User: The target is a type II toxin-antitoxin system RelE/ParE family toxin from Enterobacterales.

Target sequence: MASKVLWADKALSDRETIFESNDKVSGLSYAKSEDAKIKRAVSTIKRNNKVGRNDLDERGYVYVLPKRYKILYRLTEDHIFIERVFY

Starting nanobody sequence: EVQLLESGGGEVQPGGSLRLSCAASGFIFRIWPMSWYRQAPGKQREWVSTINEDGDTAYAESVKGRFTISRDNAKNTLYLQMSSLRAEDTAVYYCAKLKNSGLGDPNPIPDYWGQGTLVTVKP

The two are predicted to dock like this:
């Protein structure tokens, strides 16, 4: 039901930190490719709001990309709120 | 560290056009939503337009149909194409980096501001 994605300030900062680390280690093209994976994962959450595991509290979900990223998000009546992006 | 530098302001006649630019540095531009604000003399700063990290846009009602916000992530640059300018558009225009996506949020929160560029529409 929720169709709009909002990013917490900390989640955007998480993405930026990941981008910088990937750029330093493997260059700009790699960093862009990895950030695209994060964005695609959020698109999946947008299409299927309960795709993640509901292990944290009644509205908190964790979506895990295999061997890469974990996305902590919450659902409200109107929004999907991306709280954090972890390695 | 974060720096935002606006340019492209100047004097124009009513009905004229201007293109504002904002050069961004000190952060990964493509990740952050960006906005234009403006401040007329003696008035409070007001929101003009927002573009999020995915290129989705929103506009204040007073500029809708006349102004176009855009971004070039390869050049780390935000733009505002202004057309059909009116005397009430006279203001200092500010580029802003937002704390969050901004779209669909009734109160977007600017994090950093540029120094501004003056647009004067002569009567």
């Amino acid at each position: 039901m929720a169709s709009k994605v909002l990013w917490a300030d900390k989640a955007l900062s998480d993405r930026e930190t990941i981008f910088e680390s990937n750029d330093k280690v493997s260059g700009l093209s790699y960093a862009k490719s990895e950030d695209a994976k994060i964005k695609r994962a959020v698109s999946t959450i947008k299409r299927n709001n309960k795709v993640g595991r509901n292990d944290l509290d009644e509205r908190g979900y964790v979506y895990v990309l295999p061997k890469r990223y974990k996305i902590l998000y919450r659902l409200t009546e109107d929004h999907i709120f991306i709280e954090r992006v972890f390695y | 560290e974060v720096q935002l530098l606006e340019s492209g302001g100047g004097e124009v006649q009513p009905g004229g056009s201007l293109r504002l630019s904002c050069a961004a540095s000190g952060f990964i531009f493509r990740i952050w939503p960006m906005s234009w604000y403006r401040q007329a003399p003696g008035k409070q700063r007001e929101w003009v337009s927002t573009i999020n990290e995915d290129g989705d846009t929103a506009y204040a009602e007073s500029v809708k149909g006349r102004f176009t916000i855009s971004r070039d992530n390869a050049k780390n640059t935000l733009y505002l194409q202004m057309s059909s300018l009116r005397a009430e558009d006279t203001a200092v225009y500010y580029c802003a980096k937002l704390k969050n996506s901004g779209l669909g949020d009734p109160n977007p929160i600017p994090d950093y501001w540029g120094q501004g560029t003056l647009v004067t529409v002569k009567p």

All structures and outcomes here are computed predictions, with no experimental check. In the first trial, what does the binder mutation D54P do?

Reply: D54P is predicted to diminish binding. D54, in CDR2, forms a salt bridge with the target's K39, and with proline there the binder has no reliable pose. Proline removes the charge and restricts the backbone, and either could be responsible. The starting sequence remains the working design.

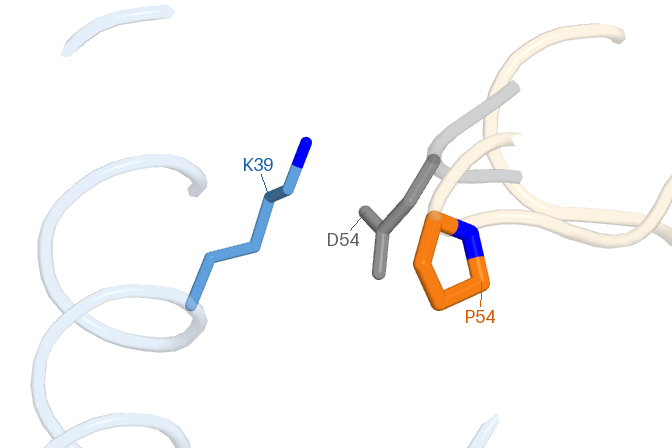
D54P beside target K39, with the old side chain in gray, the new one in orange and target residues in blue. Only one of the repeated predictions is pictured each time, with dashes for its possible hydrogen bonds; only those that persist from model to model count as bonds in the text.

User: What about I31E, in CDR1?

Reply: The I31E variant is predicted to bind worse and is set aside. I31 rests against L12, R15, E16 and F19 on a target helix, whereas the variant cannot be placed with confidence. Glutamate probably suits this partly nonpolar patch poorly, and it would bring a negative charge near the target's E16.

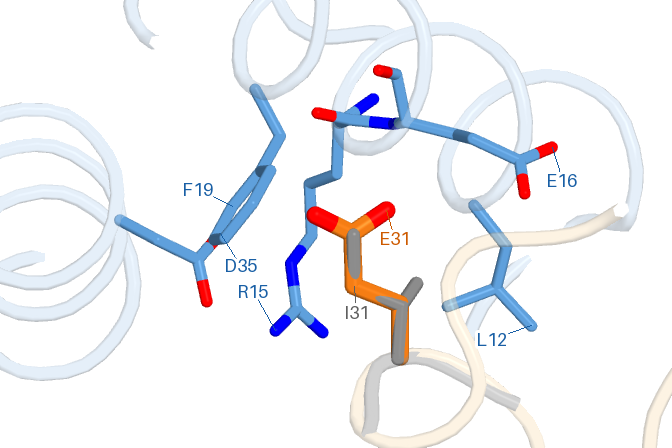
I31E laid onto the earlier design's pose, with target L12, R15, E16, F19 and D35.

User: How does I28V fare?

Reply: The modelled interface improves, and I28V enters the working design. At this CDR1 position, both residues hydrogen bond through the backbone to the target's E16 and lie against E16, F19 and E20. The unchanged contacts do not explain the gain, though valine, one carbon smaller, may fit more easily.

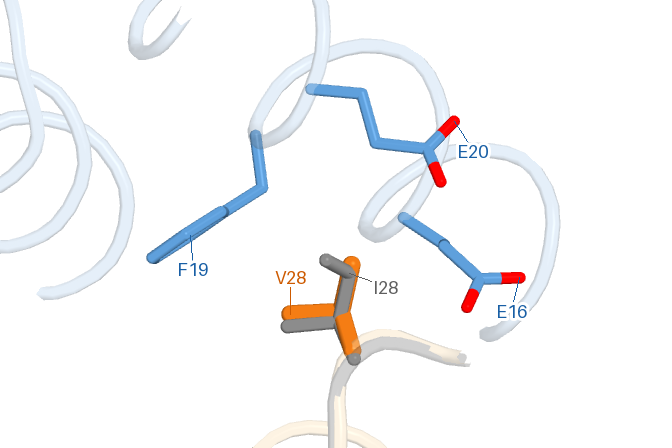
I28V with target E16, F19 and E20.

User: What happens with V28A, W32F and S101V together?

Reply: They are predicted to diminish binding greatly, so none is kept. No dependable pose emerges. Alanine trims the side chain that meets the target helix. Phenylalanine lacks the ring NH of W32, a CDR1 residue that covers target L12, S13 and E16 and hydrogen bonds to E16. S101, in CDR3, only grazes target W7 and L12 beforehand. The trial cannot apportion the loss among the three.

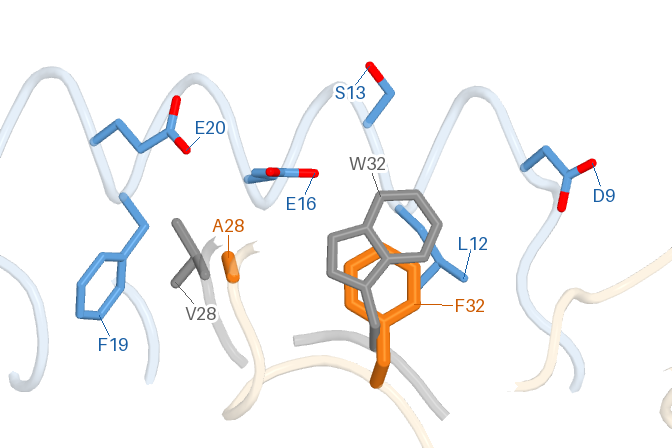
V28A and W32F with target D9, L12, S13, E16, F19 and E20.

User: And D105G, in CDR3?

Reply: D105G is predicted to boost binding and joins I28V in the working design. Neither aspartate nor glycine makes lasting contact with the target, so the contacts offer no explanation. Added loop flexibility or the removal of a charge might help indirectly.

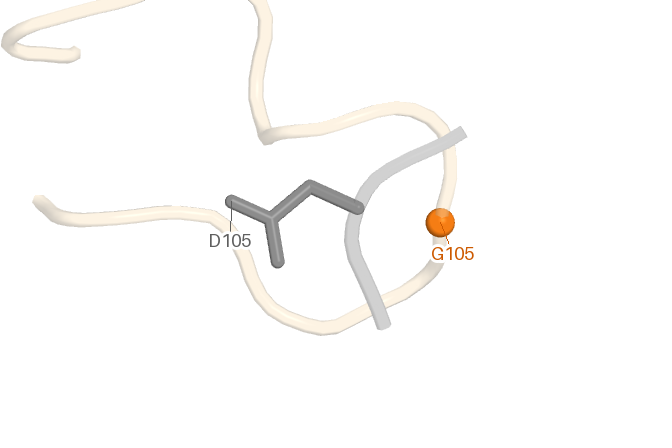
D105G, with no target residue near enough to be drawn.

User: What comes of combining F27W, I31M and G104Y?

Reply: The modelled interface deteriorates sharply, and the set is dropped. In CDR1, W27 brushes target E16 just as F27 does, while M31 keeps target R15, E16 and F19 but loses L12. In CDR3, Y104 gives up glycine's faint contact with target K4 and L6.

The binder also shifts. Its R30 leaves target K32 for a salt bridge with D23, its K99 pairs with target D9, and its W32 trades target S13 for R15. New salt bridges evidently need not mean a better fit overall.

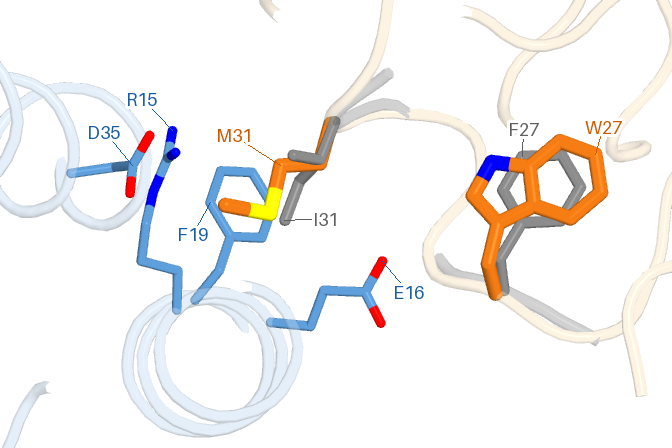
I31M and F27W with target R15, E16, F19 and D35, the old binder laid onto the new pose.

User: What does W32T do?

Reply: With W32T the nanobody is predicted to bind far worse, so W32 stays. The variant finds no convincing position on the target. Threonine is probably too short to replace a broad ring that spans target L12, S13 and E16 and supplies a hydrogen bond.

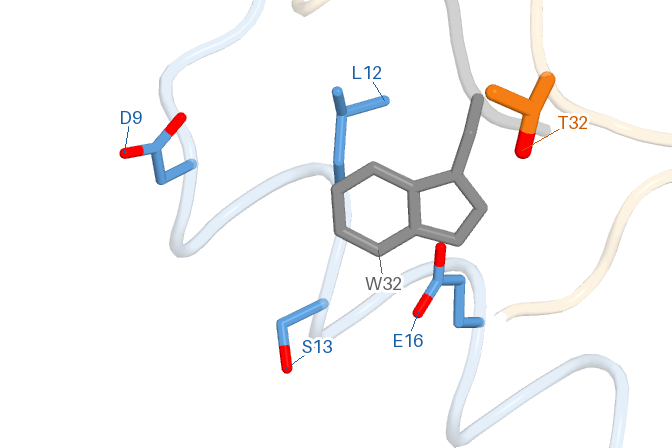
W32T with target D9, L12, S13 and E16.

User: How about V28E?

Reply: V28E is predicted to diminish binding substantially and is not carried forward. The backbone hydrogen bond to target E16 survives, as does packing against E16 and F19, but contact with E20 goes, and the binder's R30 stops leaning on target K32. A likely cause is repulsion between the new glutamate and the target's acidic E16 and E20.

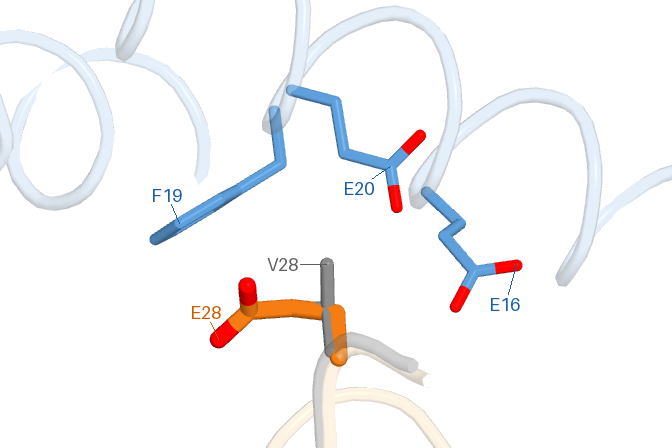
V28E with target E16, F19 and E20.

User: What is the result of P33A, E53D and P106D?

Reply: Together they are predicted to boost binding, and all three pass into the working design. In CDR2, E53 hydrogen bonds to target W7, whereas the shorter D53 forms salt bridges with target R15 and K39. In CDR3, D106 settles against L6 on a target strand, where proline has no stable contact. In exchange, A33 in CDR1 loses proline's contact with target L12, and the binder's I31 leaves L12 too. The salt bridges are a plausible source of the gain, but no mutation is isolated here.

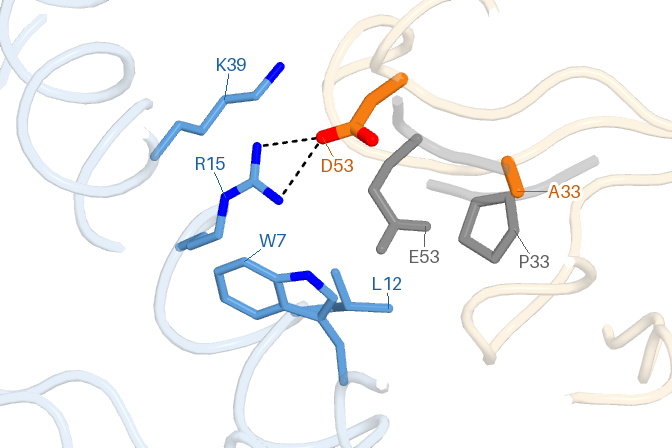
E53D and P33A with target W7, L12, R15 and K39.

User: What does V28L give?

Reply: A variant predicted to bind much worse, so valine is retained. V28 sits against target E16, F19 and E20, but leucine yields no trustworthy pose. Being nonpolar seems insufficient here. Valine and isoleucine both branch next to the backbone, and leucine's more distant branch may fit the helix poorly.

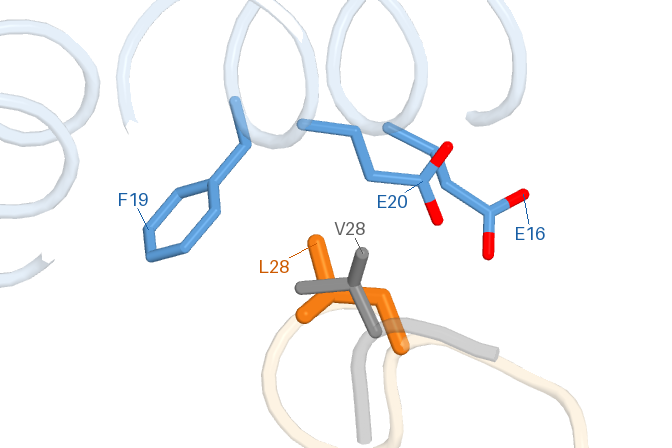
V28L with target E16, F19 and E20.

User: And R30F, in CDR1?

Reply: Predicted binding is about the same, and the working design keeps R30. Arginine lies against target F19 and K32, close to that lysine's like charge. Phenylalanine avoids this pairing and meets target F19 and D35, while the binder's I31 regains target L12 and loses F19. These exchanges may simply cancel.

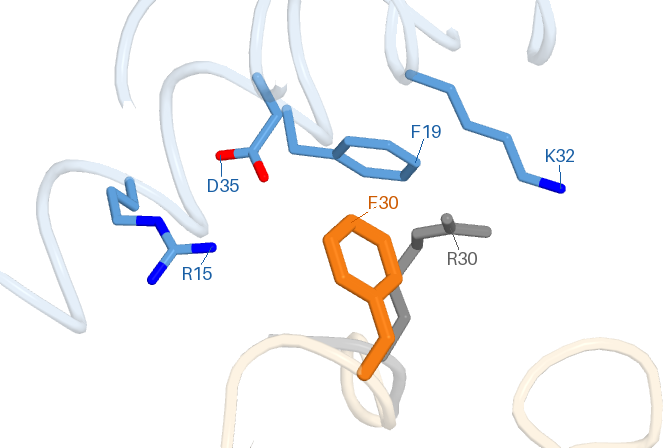
R30F with target R15, F19, K32 and D35.

User: What if R30F comes with K99Y and D106G?

Reply: The modelled interface deteriorates markedly, and none is adopted. F30 again meets target F19 and D35, and Y99 in CDR3 skims target D9 and L12 as lysine does. G106 loses the contact with target L6, and the binder's S101 loses a hydrogen bond that it makes to the backbone of target W7 in the working design. Since R30F alone is neutral, the CDR3 mutations are the likelier cause, perhaps by loosening the hold on the strand.

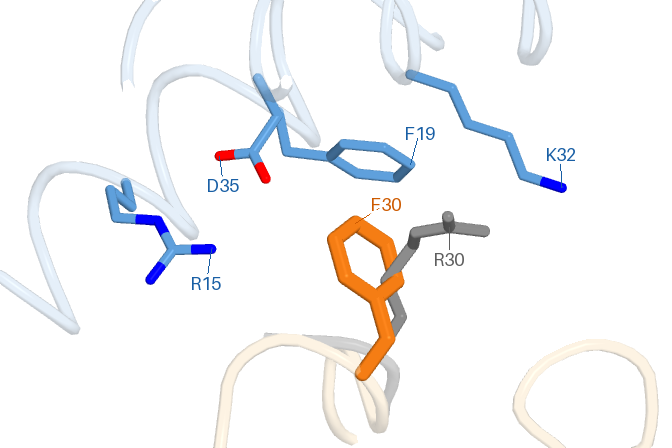
R30F with target R15, F19, K32 and D35.

User: How do V28N, R30M and W32H fare as a group?

Reply: This variant is predicted to bind far worse and is discarded. The original residues together cover the target helix from L12 to E20, and their replacements give no reliable pose. A polar asparagine and a smaller histidine ring could both weaken that packing, although the three effects cannot be separated.

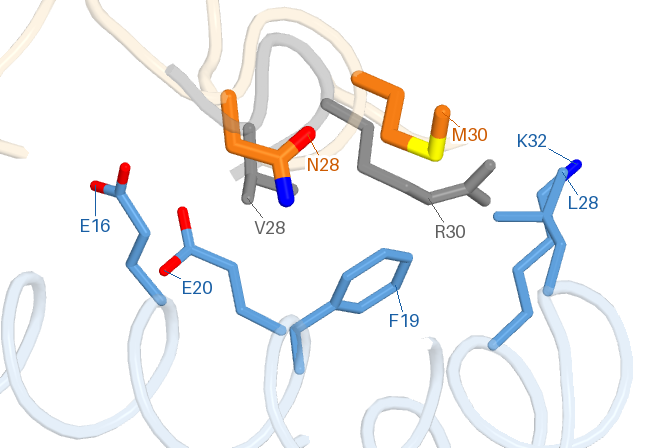
Binder mutations V28N and R30M with the target's E16, F19, E20, L28 and K32.

User: What about D54T?

Reply: D54T is predicted to diminish binding greatly, so aspartate remains. The salt bridge to target K39 dwindles to a glancing contact, and the binder's neighbouring D53 loses its own bridge to K39. This suggests that the two aspartates hold the lysine as a pair, an arrangement neutral threonine cannot support.

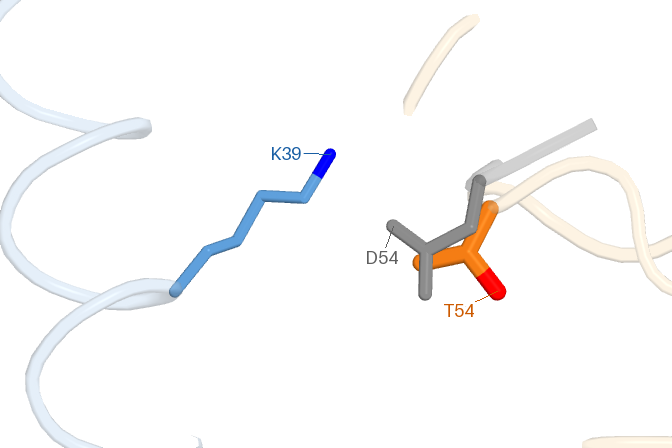
D54T with target K39.

User: And D53L, next door?

Reply: The modelled interface deteriorates severely, leaving the working design unchanged. D53 bridges to target R15 and K39, while the leucine variant cannot be confidently placed. Leucine has a similar branching pattern but no charge, so it probably leaves those basic residues short of a partner.

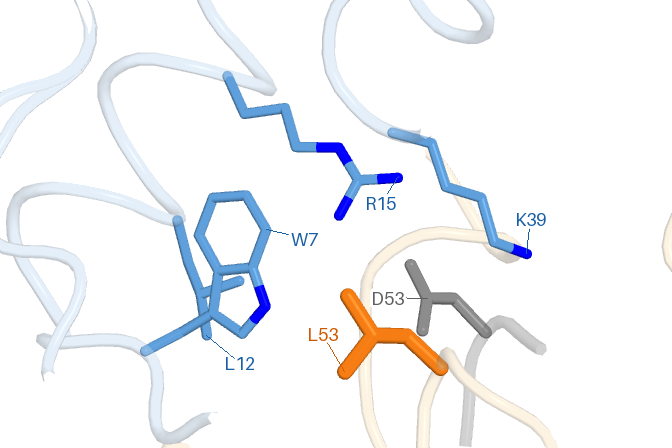
D53L with target W7, L12, R15 and K39.

User: What is the effect of W32K?

Reply: The W32K variant is predicted to bind worse and is not kept. Tryptophan's packing and hydrogen bond give way to light contact with target L12 and E16. The binder's I31 also exchanges target E16 for D35, and its D106 comes off target L6. A positive charge near target E16 apparently cannot make up for the missing ring.

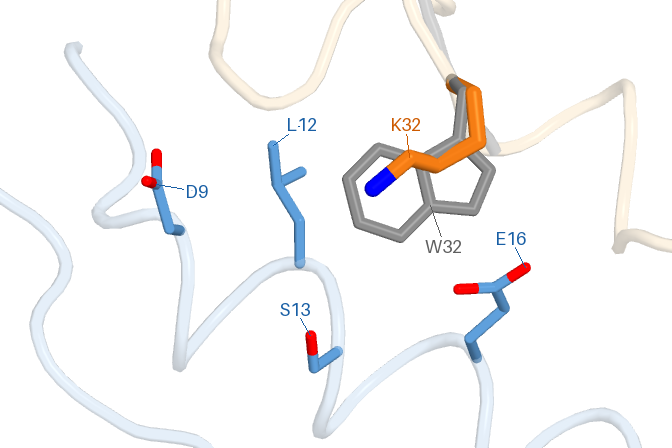
W32K with target D9, L12, S13 and E16.

User: What do R30E, D53Y and D54Y do together?

Reply: They are predicted to diminish binding by a wide margin and are left out. Glutamate could in principle complement target K32, but there is no credible pose to show it. The tyrosines remove the charges that pair with target R15 and K39, a likely cost given the single mutations at binder positions 53 and 54.

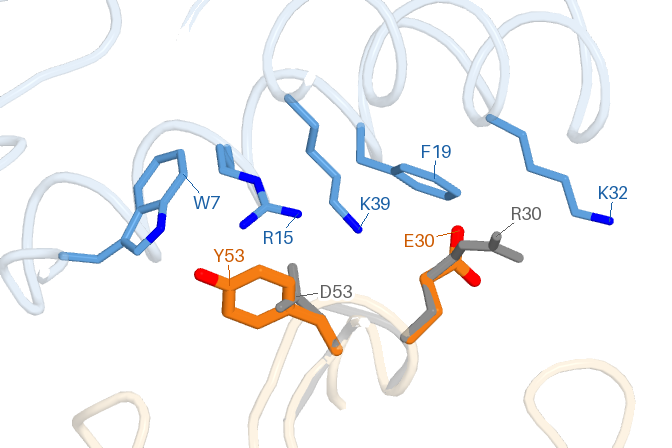
D53Y and R30E laid onto the earlier design's pose, with target W7, R15, F19, K32 and K39.

User: How does R30S compare?

Reply: The modelled interface is essentially as good as before, and R30 stays. Serine only grazes target F19, giving up arginine's packing against F19 and K32 along with the like-charge pairing. As with R30F, the inference is that arginine contributes little on balance.

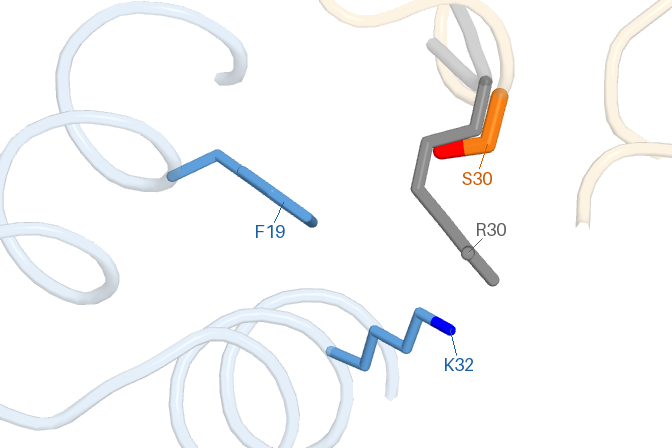
R30S with target F19 and K32.

User: What happens with D53Y, S101V and D106L?

Reply: The combination is predicted to bind worse and is not taken up. Y53 lies against target W7 and L12 instead of bridging to R15 and K39. V101 loses serine's hydrogen bond to the target's W7 backbone, while L106 still touches target L6.

The pose moves, and the binder's N100 now bonds to that backbone, its W32 reaches target D9, and its I31 swaps target F19 for L12. These contacts may partly offset the lost polar ones.

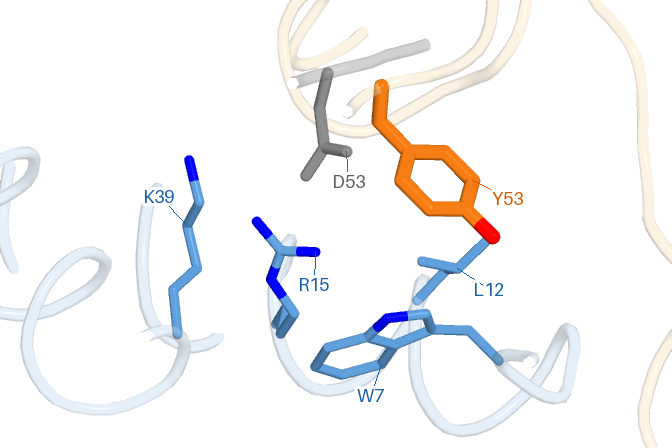
D53Y with target W7, L12, R15 and K39.

User: Which design ranks highest overall, and what does this target want from a binder?

Reply: The best is the working design carrying I28V, P33A, E53D, D105G and P106D. It is predicted to bind far better than the start, with moderate confidence in the modelled interface.

Its sequence: EVQLLESGGGEVQPGGSLRLSCAASGFVFRIWAMSWYRQAPGKQREWVSTINDDGDTAYAESVKGRFTISRDNAKNTLYLQMSSLRAEDTAVYYCAKLKNSGLGGDNPIPDYWGQGTLVTVKP

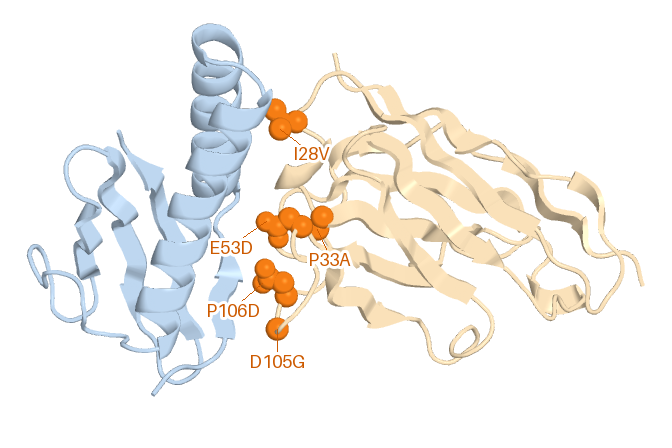
The whole final complex, with the target in pale blue, the binder in pale orange and side chains that differ from the start as orange spheres.

The predictions favor a CDR1 that fits closely against the target helix from L12 to E20, with small, beta-branched V28, nonpolar I31 and the large, hydrogen-bonding ring of W32. In CDR2 they favor two aspartates, D53 facing target R15 and K39, and D54 sharing K39. In CDR3, the preferred design has glycine at 105 and meets the target strand at W7 and L6 through binder S101 and D106, though neither of those two is tested alone.

Binder position 30 is tolerant, accepting phenylalanine or serine with little predicted change. The predictions argue against glutamate at 28 or 31, leucine at 28, smaller replacements for W32, and removing the negative charge at 53 or 54.